# Minibinder edits at a helix, strand and loop of a C39 peptidase

A leucine on one of the target's helices is the landmark of this site, a hydrophobic side chain among mostly polar strand and loop residues. The target is a peptidase C39 family protein from Chryseobacterium, possibly a single domain of it.

Target: MLPTDYNKKRAYEIFKIFFQYHEPKKTIVEIDCENLDFITLHSILSSTFEIENEVGKINFDDLINCPLPAITFLHINGGRFVVIKEITGEYVTWNSPQYGEQKNSMNLFKKIYSGLILVPLVL

Starting binder: GLGKLTEEKKQAVIRIMIKHLPAMKAKILRLDKQGYFIGGDDSDGFDPLIPETEEDELLQDTVYIAQTYENVEELAKDIEDRVESWLKARQ

Computed backbone of the complex, before any changes:
Amino acid sequence: MLPTDYNKKRAYEIFKIFFQYHEPKKTIVEIDCENLDFITLHSILSSTFEIENEVGKINFDDLINCPLPAITFLHINGGRFVVIKEITGEYVTWNSPQYGEQKNSMNLFKKIYSGLILVPLVL
Amino acid sequence: GLGKLTEEKKQAVIRIMIKHLPAMKAKILRLDKQGYFIGGDDSDGFDPLIPETEEDELLQDTVYIAQTYENVEELAKDIEDRVESWLKARQ
Repeated sequence: MLPTDYNKKRAYEIFKIFFQYHEPKKTIVEIDCENLDFITLHSILSSTFEIENEVGKINFDDLINCPLPAITFLHINGGRFVVIKEITGEYVTWNSPQYGEQKNSMNLFKKIYSGLILVPLVL
Repeated sequence: GLGKLTEEKKQAVIRIMIKHLPAMKAKILRLDKQGYFIGGDDSDGFDPLIPETEEDELLQDTVYIAQTYENVEELAKDIEDRVESWLKARQ
């Protein structure tokens, strides 16, 4: 299997989760993705899905003010992109293709959060 | 990679992993004998855990997370919550 096939599958799965939370009736089209990184995810969301979005550095303490659901990168298993669903009370809920929906304490999430996030501006 | 845990953190990780993933007990005890949890810099060239399963990945991540905790009681609570959530999502 070509490396781009793995990246296409990963990008498709991330956007599937992202849209399940934002617009569950939306049909996810095939995605062309050579590199799985924030620049590529930003471009796909902007041009293919026509959704304004912003990639930026947001420290953990400011994360509760972000528009959610949003896409971030976690330092688990060598690094992976996930969708943050919500931050409630003392917990963060997130979802990834490999693990499904996960609920972690704020303290634990702070330790694996990269500080980089892709947020939708208008849906 | 090799963990760099104190004995207290190591015991918390081992207890919680075996409690919730008893099928990993033999592997975890082998890794403990091999110095996986308290070992030094992996630049010495030996890594006793090469992950083959999602459970192996969970163990690796748990050790990585544990390295950054100062308080063992907070570590134990937080990693147990994570392991329970991980199990729930798979069932």

The 91-residue binder faces the site with helices 3 and 4. All structures and binding effects here are computed, not measured. Each trial edits the template, the best design so far, and is compared with it.

## 1. D61F

Binder D61, in helix 3, rests against target loop residues I76 and N77 and hydrogen-bonds to the N77 backbone. The D61F variant is predicted to bind far less avidly than the template. It has no reliable placement on the target. Phenylalanine cannot make that hydrogen bond and may also crowd the loop.

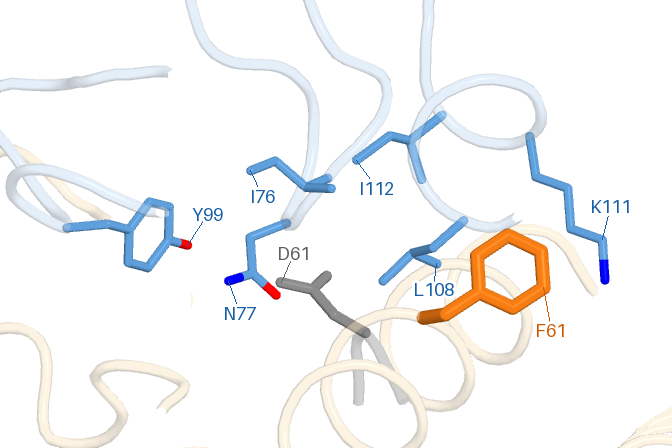
D61F near target I76, N77 and Y99, with the old side chain gray, the new one orange and target residues blue. Throughout, dashed lines are the polar contacts of just the one model drawn; only those that persist from model to model count as bonds in the text.

## 2. E57S+Y64S+E74Y

Binder E57 touches and hydrogen-bonds to target N77, while binder Y64 and E74 graze target H75 and N107, respectively. With E57S+Y64S+E74Y, the predicted grip is greatly loosened. No dependable complex emerges. The serines may remove useful surface from helix 3, but the three effects cannot be separated.

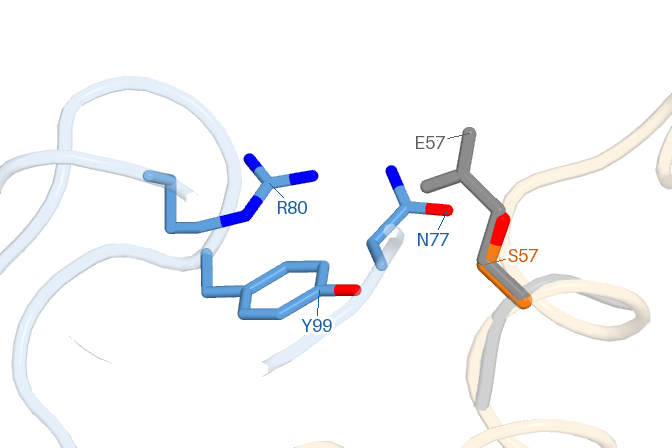
E57S near target N77, R80 and Y99, with the variant laid onto the earlier design's pose.

## 3. R82F

Binder R82, in helix 4, lies against target L108. Carrying R82F, the binder is predicted to bind better and becomes the template. F82 keeps the L108 contact, probably covering the leucine better than a flexible, charged arginine does. Elsewhere, binder Y64 settles against target H75 and binder S85 gains a hydrogen bond to target Q102, while binder E57 eases away from target N77.

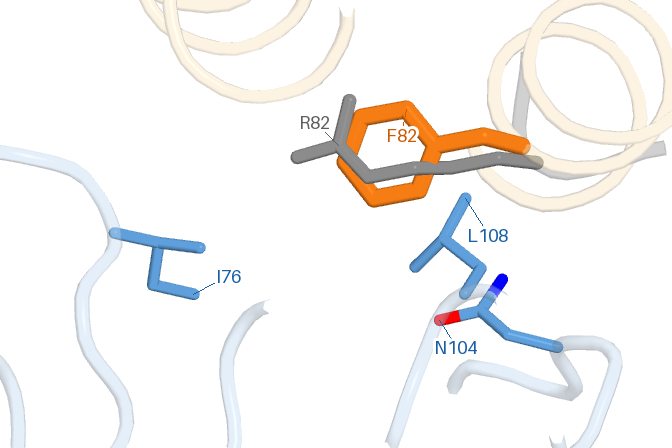
R82F near target I76, N104 and L108.

## 4. Y64Q+S85N+A89H

Binder Y64 contacts target H75. Along the target strand, binder S85 hydrogen-bonds to Q102 and the K103 backbone, and binder A89 brushes Y99, E101 and Q102. The Y64Q+S85N+A89H variant is expected to bind about as strongly as the template, which stays. Q64 makes no lasting contact, N85 bonds to the same strand residues, and H89 reaches target G100. Gains and losses may cancel.

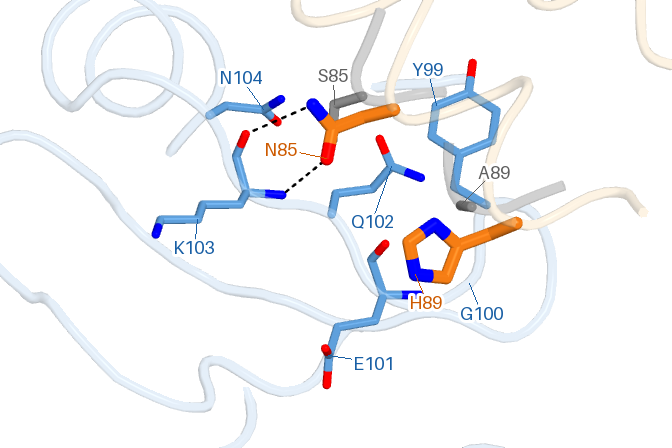
S85N and A89H beside the target strand from Y99 to N104.

## 5. T68Q

Binder T68, in helix 3, leans on target K111. The modeled complex suggests that T68Q tightens binding, and the edit joins the template. Q68 retains the contact, and its backbone hydrogen-bonds to K111, a bond also seen in the starting design. A long, flexible, polar side chain plausibly fits alongside lysine better than a short, branched one.

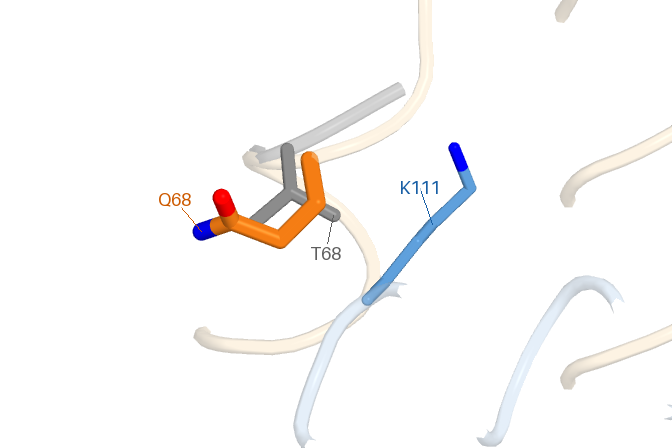
T68Q beside target K111.

## 6. E57D+D61S+Y64R

Binder E57 now only skims target N77, R80 and Y99. Binder D61 contacts target I76 and N77, hydrogen-bonding to the N77 backbone and Y99, and binder Y64 covers target H75 and I112. The E57D+D61S+Y64R variant is expected to bind far less avidly.

Yet D57 and S61 both hydrogen-bond to target N77 and Y99, and D57 forms a salt bridge with target R80. Meanwhile S61 gives up target I76, R64 leaves target H75 and I112, and binder I65 also loses I112. Exposed polar bonds may be poor compensation for lost hydrophobic contact, though no single edit can be blamed.

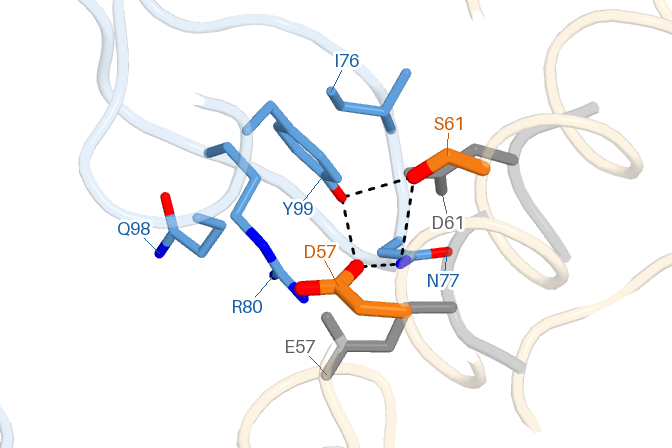
D61S and E57D near target I76, N77, R80 and Y99.

## 7. E57P

Binder E57, at the fringe of target N77, R80 and Y99, is replaced by proline. The predicted grip is much looser. P57 makes the same glancing contacts, so these do not explain the drop. Proline lacks a backbone amide hydrogen and may distort helix 3, which would fit binder I65 shifting from target I112 to I76.

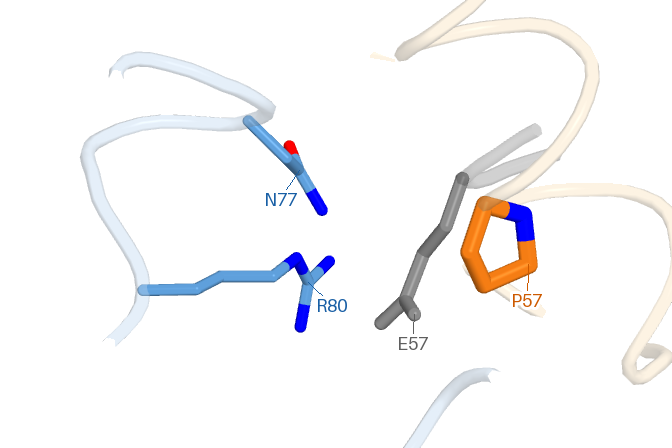
E57P near target N77 and R80.

## 8. E57Y+D81E+E84K

Binder E57 has only those marginal contacts, and D81 and E84, in helix 4, have no consistent target partner. Carrying E57Y+D81E+E84K, the binder is predicted to bind better, and all three edits enter the template. Y57 lies against target N77, E81 grazes target Y91 and S105, and K84 remains out of contact. A ring against the asparagine's flat amide is a plausible contributor, but it is not tested alone.

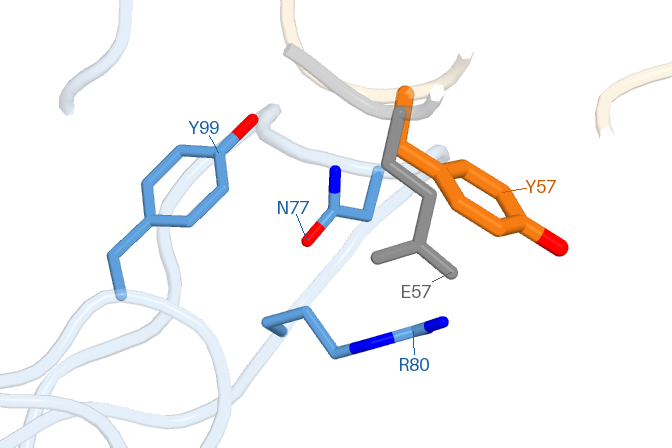
E57Y near target N77, R80 and Y99.

## 9. F82V

Binder F82, which covers target L108, becomes valine. This binder is expected to bind far more weakly, and it finds no convincing position on the target. Valine is hydrophobic but probably too short to span a gap that both arginine and phenylalanine cross.

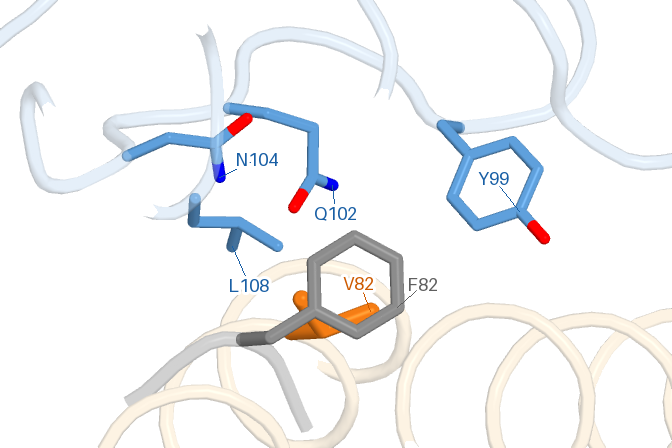
F82V near target Y99, Q102, N104 and L108.

## 10. Y57W+D61E+W86Y

Binder Y57 touches target N77, and binder D61 engages target I76, Y99 and the N77 backbone. Binder W86 rests on target Y99 and bonds through its backbone to target Q102. The modeled complex suggests that Y57W+D61E+W86Y greatly loosens binding.

W57 and Y86 keep their predecessors' contacts. E61 holds the loop but loses target Y99, and binder Y64 loses target I112. The longer acid may displace helix 3, although either ring change could also matter.

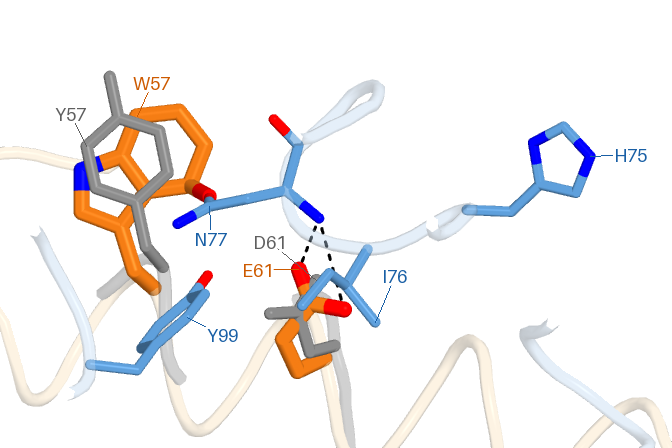
D61E and Y57W near target H75, I76, N77 and Y99.

## 11. S85Q

Binder S85 hydrogen-bonds to target Q102 and the K103 backbone. The S85Q variant is predicted to bind less avidly than the template. Q85 keeps the K103 bond but holds Q102 through its own backbone. Since asparagine does much the same in trial 4, the contacts do not explain the loss. Glutamine may simply be too long this close to the strand.

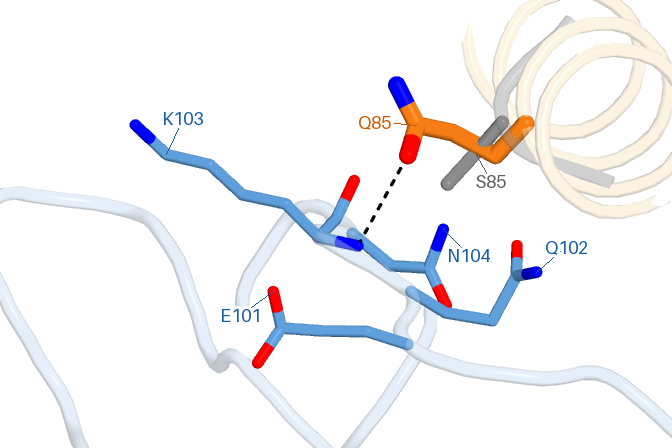
S85Q beside target E101, Q102, K103 and N104.

## 12. Q68Y

Binder Q68, which flanks target K111 and bonds to it through the backbone, becomes tyrosine. The predicted grip is loosened. Y68 still touches K111, but the hydrogen bond is gone. A rigid ring may keep the lysine from settling against the binder's main chain.

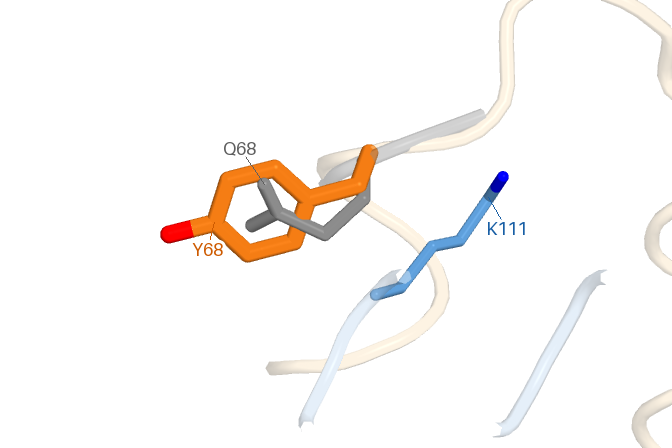
Q68Y beside target K111.

## 13. Y57F

Binder Y57 sits against target N77. Carrying Y57F, the binder is predicted to bind like the template, so tyrosine stays. F57 keeps the N77 contact, and its backbone forms a hydrogen bond to target Y99. The hydroxyl appears dispensable.

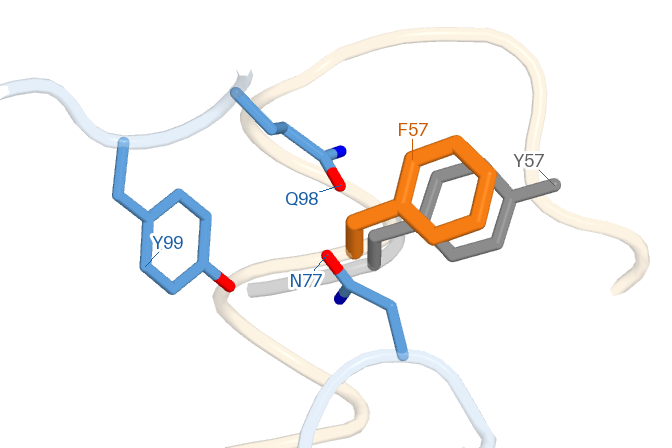
Y57F near target N77, Q98 and Y99.

## 14. F82L

Binder F82, the partner of target L108, is changed to leucine. This binder is expected to bind far more weakly. L82 meets target Y99 instead, as does binder L58. Binder Y64, I65 and D78 lose their contacts with target I112, L108 and N107, respectively. Leucine probably lacks the reach to hold L108, letting the binder slip away from the target helix.

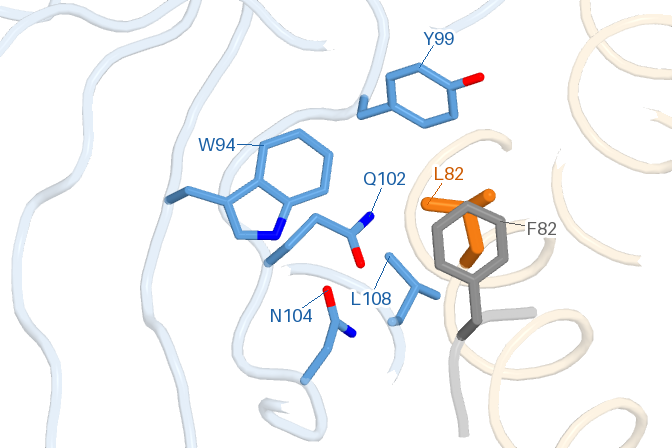
F82L near target W94, Y99, Q102, N104 and L108.

## 15. Q68F

Phenylalanine replaces binder Q68, with its side-chain contact and backbone bond to target K111. The modeled complex suggests that Q68F greatly loosens binding, and the binder's placement becomes uncertain. Phenylalanine has tyrosine's bulk without its polar tip, which may explain why it fares worse still beside a charged lysine.

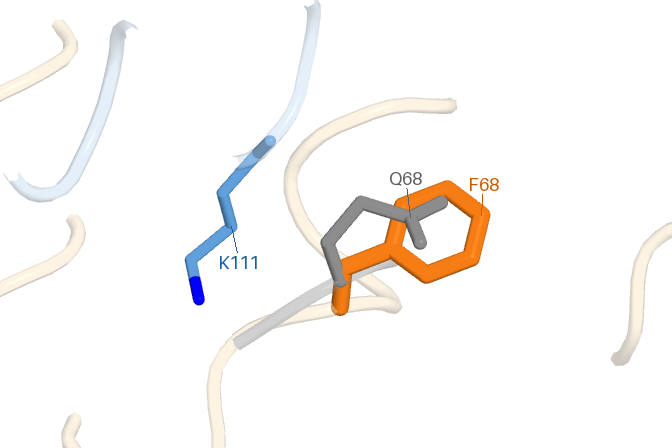
Q68F beside target K111, with the variant laid onto the earlier design's pose.

## 16. Y64F

Binder Y64 spans target H75 and I112. The Y64F variant is expected to bind about as well as the template, which is retained. F64 keeps both contacts, and binder Q68 gains a hydrogen bond to the backbone of target K111. The ring seems to supply these contacts without help from the hydroxyl.

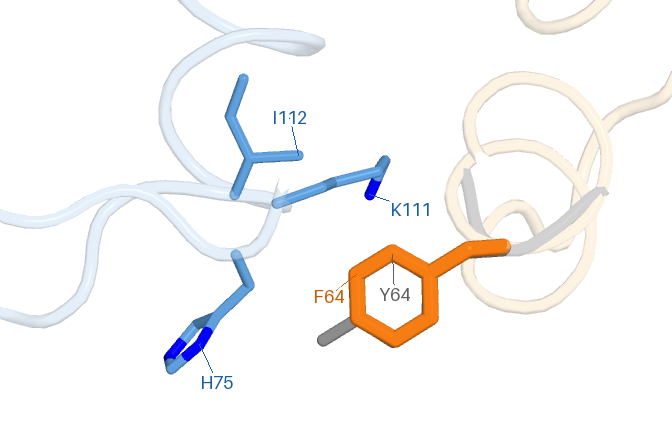
Y64F near target H75, K111 and I112.

## 17. I65F

Binder I65, in helix 3, nestles against target L108 and I112 and is changed to phenylalanine. The predicted grip is greatly loosened, and no trustworthy bound arrangement remains. The space is probably already filled by isoleucine, so a larger ring would push the helices apart.

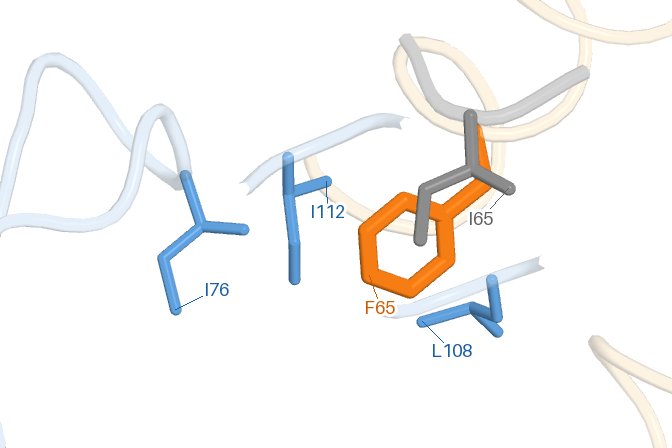
I65F near target I76, L108 and I112.

## The resulting design

The best design is the template from trial 8, carrying E57Y+T68Q+D81E+R82F+E84K. It is predicted to bind far better than the starting binder, with a confidently modeled interface.

Final binder: GLGKLTEEKKQAVIRIMIKHLPAMKAKILRLDKQGYFIGGDDSDGFDPLIPETEEDYLLQDTVYIAQQYENVEELAKDIEEFVKSWLKARQ

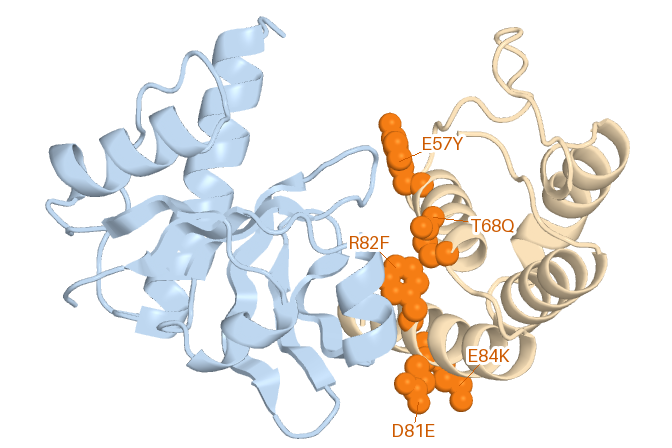
The final complex, with the target pale blue, the binder pale orange and side chains that differ from the start as orange spheres.

## What this target wants

At target L108 and I112, the predictions favor closely fitted hydrophobic side chains: phenylalanine at binder 82 and isoleucine at 65. Size matters in both directions, since valine or leucine at 82 and phenylalanine at 65 all fare badly. Tyrosine or phenylalanine at binder 64 extends this patch to target H75.

Around the patch, they favor polar residues of the right length. Binder D61 links the target's N77 backbone to Y99, and every variant replacing it does far worse, though only phenylalanine is tried alone. Glutamine at binder 68 suits target K111, where aromatic rings do not. Serine at binder 85 suits target Q102 and K103, and glutamine is disfavored. At binder 57, tyrosine and phenylalanine serve equally against target N77, while proline is best avoided.

Binder Y69, D78 and W86 complete the interface at target K111, S105 to L108, and Y99, respectively, but none is tested individually. Overall, the predictions favor preserving the fit to the target helix over trading it for extra polar bonds at the rim.